The starting design was an antibody Fv against an ImmA/IrrE family metallo-endopeptidase from Clostridium.

Target sequence: MLNHINILGINYKIKYLNDLIERENLYGEIDYHKQTIRIDESMRRDRKVRTLIHEILHGIMESLGYNDINCDEEKIQNISNALYLLLENNPKLLSLFSLR

Starting design: VH: QVQLVQSGAEVKKPGSSVKVSCKASGGIFSRFVFSWVRQAPGQGLEWMGGIAVIYNYANYAQKFQGRVTITADESTSTAYMELSSLRSEDTAVYYCARIPRIRHFQYVDKEKNTPIWGQGTTVTVSS VL: QSALTQPASVSASPGQSITISCTGTSSDKGFKNSISWYQQHPGKAPKLLIFDVSKRPSGVSHRFSGSKSGNTASLTISGLQAEDEADYYCSSRPSSNIMVFGTGTKVTVL

The two are predicted to dock like this:
Amino acid sequence: MLNHINILGINYKIKYLNDLIERENLYGEIDYHKQTIRIDESMRRDRKVRTLIHEILHGIMESLGYNDINCDEEKIQNISNALYLLLENNPKLLSLFSLR
Amino acid sequence: QVQLVQSGAEVKKPGSSVKVSCKASGGIFSRFVFSWVRQAPGQGLEWMGGIAVIYNYANYAQKFQGRVTITADESTSTAYMELSSLRSEDTAVYYCARIPRIRHFQYVDKEKNTPIWGQGTTVTVSS
Amino acid sequence: QSALTQPASVSASPGQSITISCTGTSSDKGFKNSISWYQQHPGKAPKLLIFDVSKRPSGVSHRFSGSKSGNTASLTISGLQAEDEADYYCSSRPSSNIMVFGTGTKVTVL
């Protein structure tokens, strides 16, 4: 699984934790100050990826200053689900970047 | 144990301002939204606004836009609501409520996502 | 930010059941999954009875139940008791820092 990601020039470490759901009632959470993304390890791979994209979108919106969007979790979830499906159904889209 | 303790009752003249405080104990302050809800005598609950502490970002009800300012001080774990240009119809009990930010919607026990209310602050506006 | 619509009052005798409706508008995008119900006795802060449409917090009597159909949520109080005489409010949460309250319903126990 991915361990680091650059979001608009800011590097985040991705941590996979065994008890995040049980201890904090969260599937995942971005921490802008510590520059970390925490993801619950017990989830299936597809749910980990969906949660990761969800937290990345929060990171993008925070970097852009769109805190009204960050406060709208339904909108974040809907956009992140659309991005997940776009990428899952269009693997050739990602191959456009491999020739850099 | 999480508790919200609000500042004491106030008597104000029309045209003045009031600033009510709401001190939170317990929990991590930045994880929460603090909403302000008022209730005039014999009337219902009226949402005034709320602040997402982590973003330092407040939304206000349209009725109060331009008269209300909601802030949060992380160093003292205290939220504030200031209402200006007071009128007699602003006489009410003012409540703060602490509620977690809405987060990832997937299957998580949501009882912990319920609000905690302060005791209320009576503000009386009279000439 | 229009209030959610509730009946102004409902009354019934002890032991009966009552249902309080809460109707959202098209502008209340939080009405789907975030409907809560509060009980308020005079001089006290609101007390949460129902969250997420139908879930009860720990310590709330099973006599309180919630449901939703379309754009209308309902609170049902079964086995009405004298202490249930209070004001009741529904609430929705369109975003993290926005709340919407219902107009309130006074319940009178006859």
């Amino acid at each position: 699984m991915l361990n680091h990601i650059n979001i608009l020039g800011i590097n985040y470490k991705i941590k996979y934790l065994n008890d995040l759901i049980e201890r904090e009632n969260l599937y995942g959470e971005i921490d802008y100050h510590k520059q970390t993304i925490r993801i619950d390890e017990s989830m299936r791979r597809d749910r980990k990826v969906r949660t990761l994209i969800h937290e990345i979108l929060h990171g993008i919106m925070e970097s852009l200053g769109y805190n009204d969007i960050n406060c709208d979790e339904e909108k974040i979830q809907n956009i992140s689900n659309a991005l997940y499906l776009l990428l899952e159904n269009n693997p050739k889209l990602l191959s456009l970047f491999s020739l850099r | 144990q999480v508790q919200l303790v609000q500042s004491g009752a106030e008597v104000k003249k029309p045209g003045s301002s009031v600033k009510v405080s709401c001190k939170a104990s317990g929990g991590i302050f930045s994880r929460f939204v603090f909403s302000w809800v008022r209730q005039a005598p014999g009337q219902g609950l009226e949402w005034m606004g709320g602040i997402a502490v982590i973003y330092n970002y407040a939304n206000y009800a349209q009725k109060f836009q331009g008269r209300v300012t909601i802030t949060a001080d992380e160093s003292t774990s205290t939220a504030y609501m200031e209402l200006s240009s007071l009128r007699s119809e602003d006489t009410a009990v003012y409540y703060c409520a602490r509620i977690p930010r809405i987060r990832h919607f997937q299957y998580v026990d949501k009882e912990k996502n319920t609000p905690i209310w302060g005791q209320g602050t009576t503000v009386t506006v009279s000439s | 930010q229009s209030a959610l619509t509730q009946p102004a009052s409902v009354s019934a005798s002890p032991g009966q059941s009552i249902t309080i409706s809460c109707t959202g508008t098209s502008s209340d995008k939080g009405f789907k999954n975030s409907i809560s119900w509060y009980q308020q006795h005079p001089g006290k802060a609101p007390k949460l009875l129902i969250f997420d449409v139908s879930k009860r917090p720990s310590g709330v009597s099973h006599r309180f139940s919630g449901s939703k159909s379309g754009n209308t949520a309902s609170l049902t109080i079964s086995g009405l008791q004298a202490e249930d005489e209070a004001d009741y409010y529904c609430s929705s949460r369109p975003s993290s820092n926005i709340m919407v309250f219902g107009t309130g319903t006074k319940v009178t126990v006859l």

All structures and outcomes here were predicted, and none was checked by experiment. Numbering runs sequentially along each chain.

Heavy-chain CDR-H3 reached from the target's N25–Y27 loop to its helical residues E73 and Q77, while CDR-H2 lay against target Y32 and the N67–C71 stretch. Heavy-chain R31 formed a salt bridge with target E24, as did heavy-chain R101 and R103 with target E29. Light-chain K29 and K32 paired with target D72 and E74.

The first mutant changed heavy-chain V to P at position 108, in CDR-H3, and its predicted grip neither tightened nor loosened. Valine had rested against target N25 and Y27, whereas proline only grazed N25. Heavy-chain F105 picked up contact with Y27, perhaps compensating. The starting design was kept.

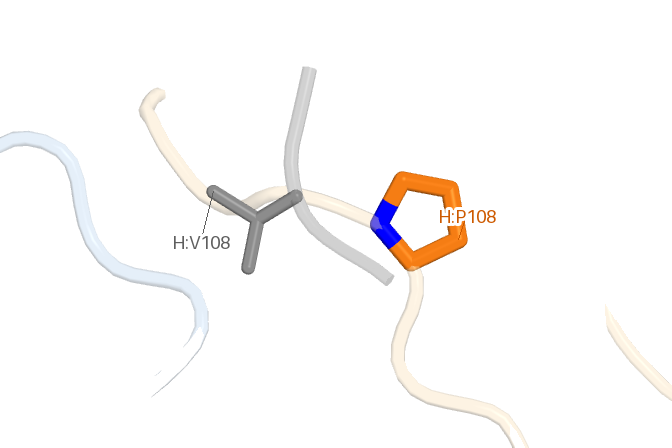
Heavy-chain V to P at position 108, with no target residue near enough to draw; close-ups show old side chains in gray, new ones in orange and target residues in blue. Only one of the repeated predictions is pictured each time, with dashes for its possible hydrogen bonds; only those that persist from model to model count as bonds in the text.

The next mutant combined heavy-chain R to H at position 103, D to N at position 109 and K to S at position 112, all in CDR-H3. It performed better in the prediction and became the best design so far. Position 103 traded contact with target L26 and a salt bridge to E29 for a hydrogen bond to E55 and contact with E73. Position 109 lost its backbone hydrogen bond to target N25, and position 112 lost a faint contact. Heavy-chain F105 settled against target Y27 and T51. The loop may have seated better, but no single mutation could be credited.

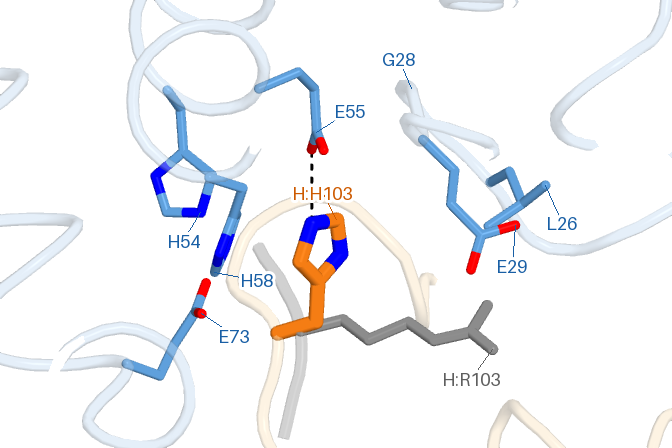
Heavy-chain R to H at position 103, with target L26, E29, E55 and E73.

With heavy-chain A to N at position 52, in CDR-H2, the complex was predicted to be far less stable. Alanine had just brushed target C71, and the mutant could not be placed reliably. A larger, polar side chain may have been hard to accommodate there.

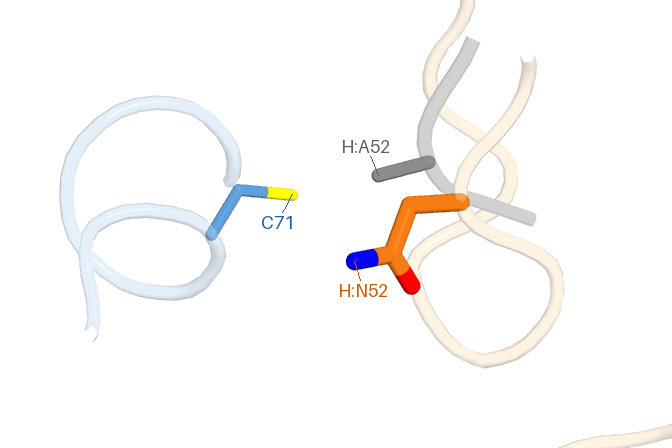
Heavy-chain A to N at position 52, with target C71.

After heavy-chain I to L at position 54, the binder was expected to bind more loosely. Both CDR-H2 side chains leaned on target Y32, so the contacts did not explain the loss. Isoleucine's branching next to the backbone may have suited the site better.

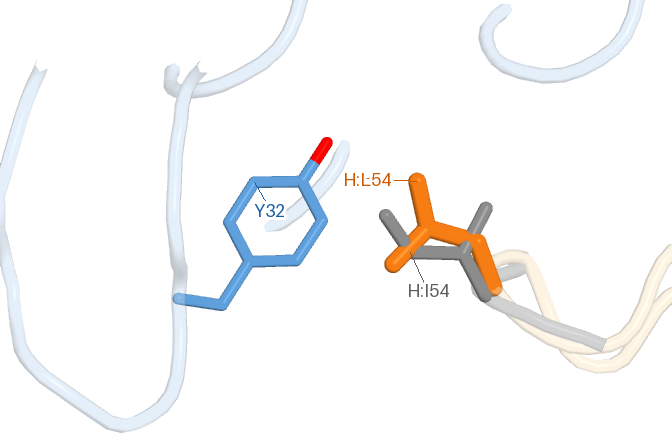
Heavy-chain I to L at position 54, with target Y32.

Heavy-chain H to Y at position 104 was predicted to be affinity-neutral and was not kept. The new ring exchanged contact with target Q77 for E74, while still touching E73 and keeping the backbone hydrogen bond to it. That bond needs no particular side chain, which may explain the tolerance.

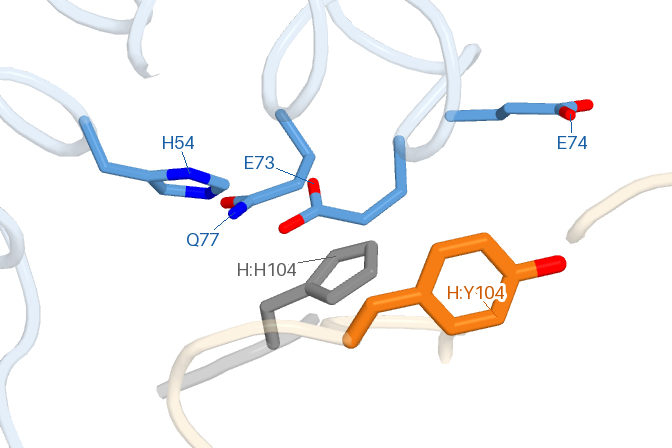
Heavy-chain H to Y at position 104, with target E73, E74 and Q77.

Light-chain K to Y at position 29, in CDR-L1, gave a weaker predicted binder. The lysine no longer held its starting salt bridge, and tyrosine found no lasting contact either. The contacts left the result unexplained, although losing a positive charge near an acidic surface could have mattered.

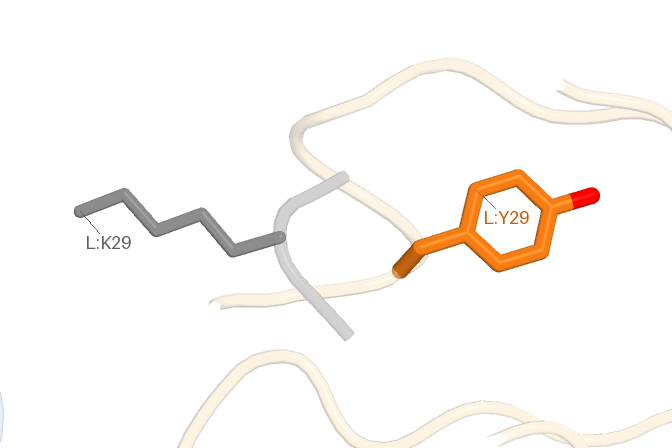
Light-chain K to Y at position 29, with no target residue near enough to draw.

With heavy-chain R to N at position 31, in CDR-H1, the predicted grip loosened greatly. Arginine had bridged target E24 and E29, despite the nearby positive charge of target R38. Short, neutral asparagine cannot form such salt bridges, a likely cause, though the mutant's placement was too uncertain to show its contacts.

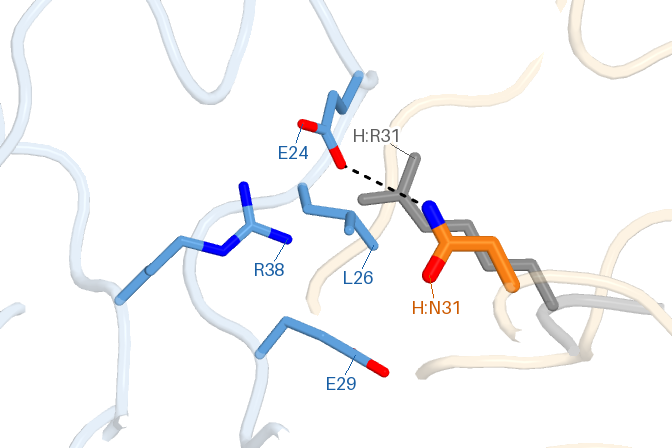
Heavy-chain R to N at position 31, with target E24, E29 and R38.

Heavy-chain F to K at position 105 performed worse in the model than the best design so far. Phenylalanine had nestled among target Y27, T51, H54 and Q77, pairing its backbone with that of Y27. Lysine held none of these contacts, and neighbouring heavy-chain residues 104 and 107 also lost interactions. A flexible, charged side chain was probably a poor substitute for a ring that anchored the loop.

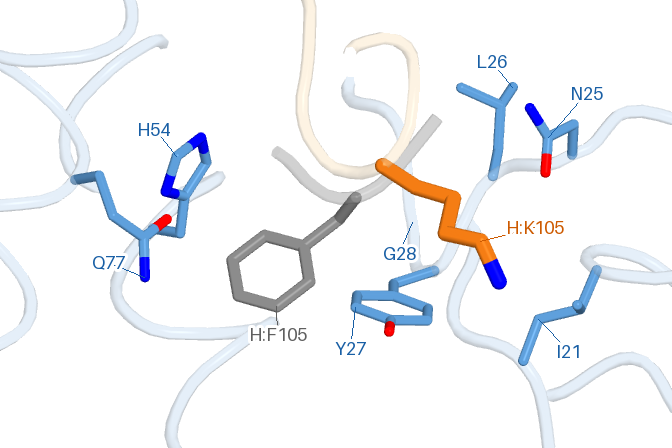
Heavy-chain F to K at position 105, with target Y27, H54 and Q77.

With heavy-chain V to Y at position 108, the complex was computed to be more stable, and this became the best design so far. Valine by then only skimmed target N25, and tyrosine made no persistent contact, so the contacts offered no explanation. Any benefit may have come through the shape of CDR-H3.

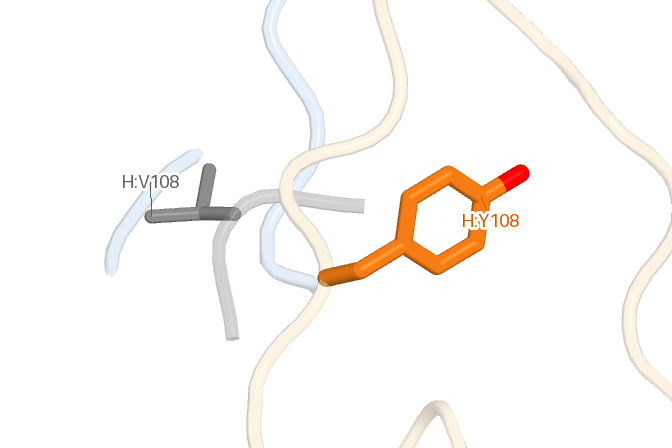
Heavy-chain V to Y at position 108, with no target residue near enough to draw.

After heavy-chain Y to G at position 55, binding was predicted to be far looser. This CDR-H2 tyrosine had lain against target H58, N70 and C71 and made a backbone hydrogen bond to N67. The mutant had no dependable placement. Glycine removes the ring and frees the backbone, and either effect could have unseated the loop.

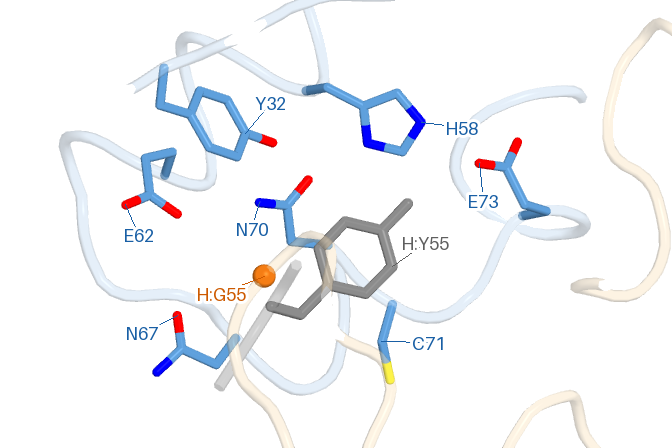
Heavy-chain Y to G at position 55, with target H58, N67, N70 and C71.

Heavy-chain Y to I at position 107 was predicted to enhance affinity and became the best design so far. Isoleucine kept the backbone pairing and contact with target N25 and added contact with Y27. A compact hydrophobic side chain apparently fitted this target loop more snugly.

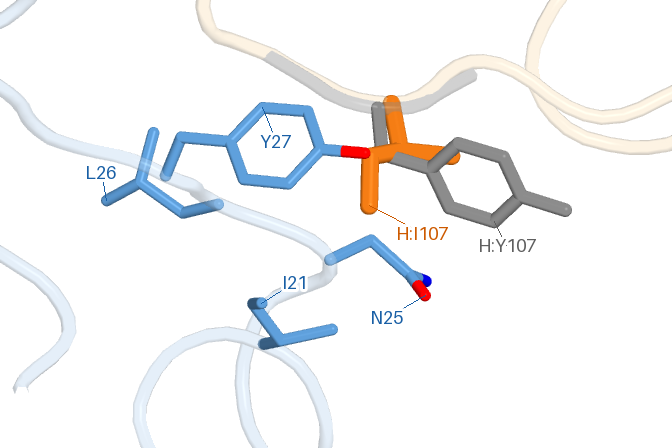
Heavy-chain Y to I at position 107, with target N25 and Y27.

Another mutant joined heavy-chain R to K at position 31, heavy-chain Q to F at position 106 and light-chain S to L at position 96. It was a much weaker predicted binder. Lysine kept the salt bridges to target E24 and E29, and leucine, in CDR-L3, drew closer to target C71. Phenylalanine touched target N25 and Y27 but gave up glutamine's hydrogen bonds to the backbone of E24 and N25. Heavy-chain H104 also lost its hydrogen bonds to target E73 and Q77. Those polar losses may have outweighed the added packing, though no one mutation could be blamed.

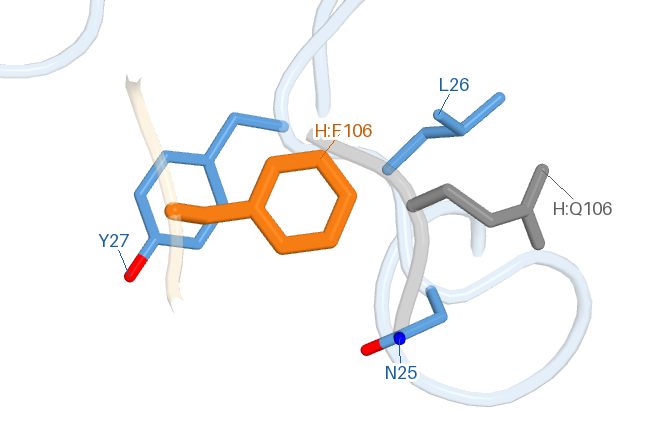
Heavy-chain Q to F at position 106, with target N25, L26 and Y27.

With heavy-chain R to K at position 31 alone, the predicted grip was about the same, and arginine was retained. Lysine bridged target E29 but not E24, suggesting that a long, positive side chain was enough. The preceding loss therefore probably involved the other two mutations.

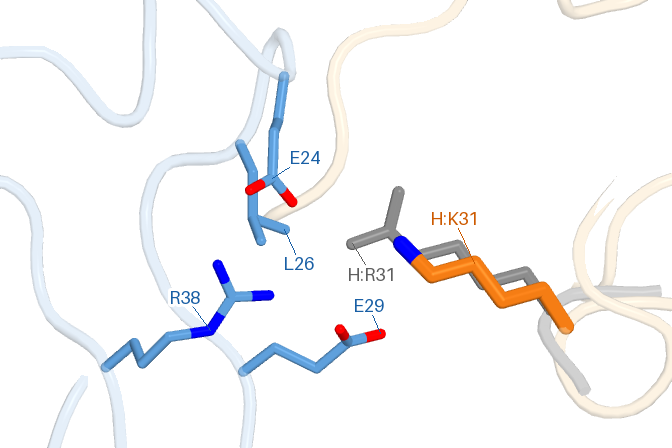
Heavy-chain R to K at position 31, with target E24, E29 and R38.

Heavy-chain A to N at position 52, now made in the updated design, performed far worse in the prediction. Asparagine pressed against target C71, which alanine had only brushed. Heavy-chain Y55 shifted from target H58 to Y32, and light-chain N97 lost contact with C71. The added bulk may have displaced these neighbours.

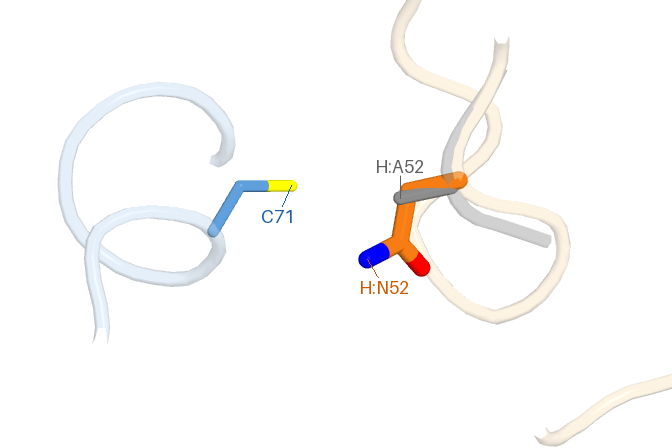
Heavy-chain A to N at position 52, with target C71.

When heavy-chain R to N at position 31 was also revisited, the modelled complex was far less stable. The salt bridges to target E24 and E29 vanished, and heavy-chain Q106 lost its hydrogen bond to E24. Set beside the tolerated lysine, this pointed to charge and reach as the requirements.

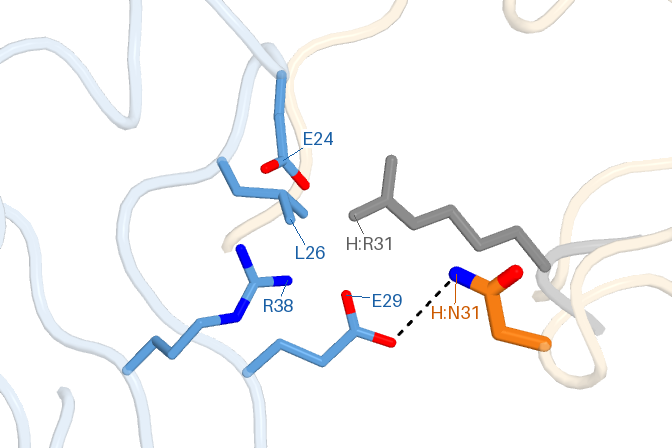
Heavy-chain R to N at position 31, with target E24, E29 and R38.

The best design overall carried five heavy-chain mutations: R to H at position 103, Y to I at position 107, V to Y at position 108, D to N at position 109 and K to S at position 112. It was predicted to bind far better than the start, with a confidently modelled interface.

Final design: VH: QVQLVQSGAEVKKPGSSVKVSCKASGGIFSRFVFSWVRQAPGQGLEWMGGIAVIYNYANYAQKFQGRVTITADESTSTAYMELSSLRSEDTAVYYCARIPRIHHFQIYNKESNTPIWGQGTTVTVSS VL: QSALTQPASVSASPGQSITISCTGTSSDKGFKNSISWYQQHPGKAPKLLIFDVSKRPSGVSHRFSGSKSGNTASLTISGLQAEDEADYYCSSRPSSNIMVFGTGTKVTVL

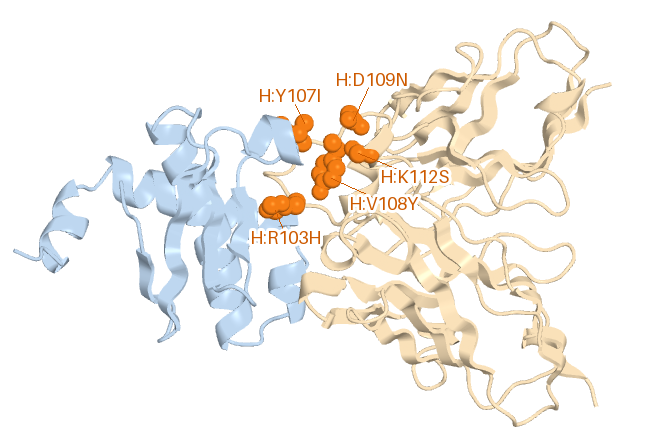
The final complex, with the target in pale blue, the binder in pale orange and side chains that differ from the start as orange spheres.

Against this target, the predictions favored a long, positive side chain at heavy-chain position 31, facing target E24 and E29. In CDR-H2 they favored small alanine at 52 beside target C71, isoleucine at 54 against target Y32, and tyrosine at 55 over target H58, N70 and C71. In CDR-H3 they favored phenylalanine at 105 and isoleucine at 107, each combining hydrophobic contact with backbone pairing to the target's N25–Y27 loop. Heavy-chain H103 and Q106 supplied hydrogen bonds, though neither position was tested alone, and position 104 accepted histidine or tyrosine. Tyrosine at heavy-chain 108 and lysine at light-chain 29 were preferred for unclear reasons. The changes the predictions argued against were removing the charge at heavy-chain 31, crowding 52, swapping in leucine at 54, and stripping the ring from 55 or 105.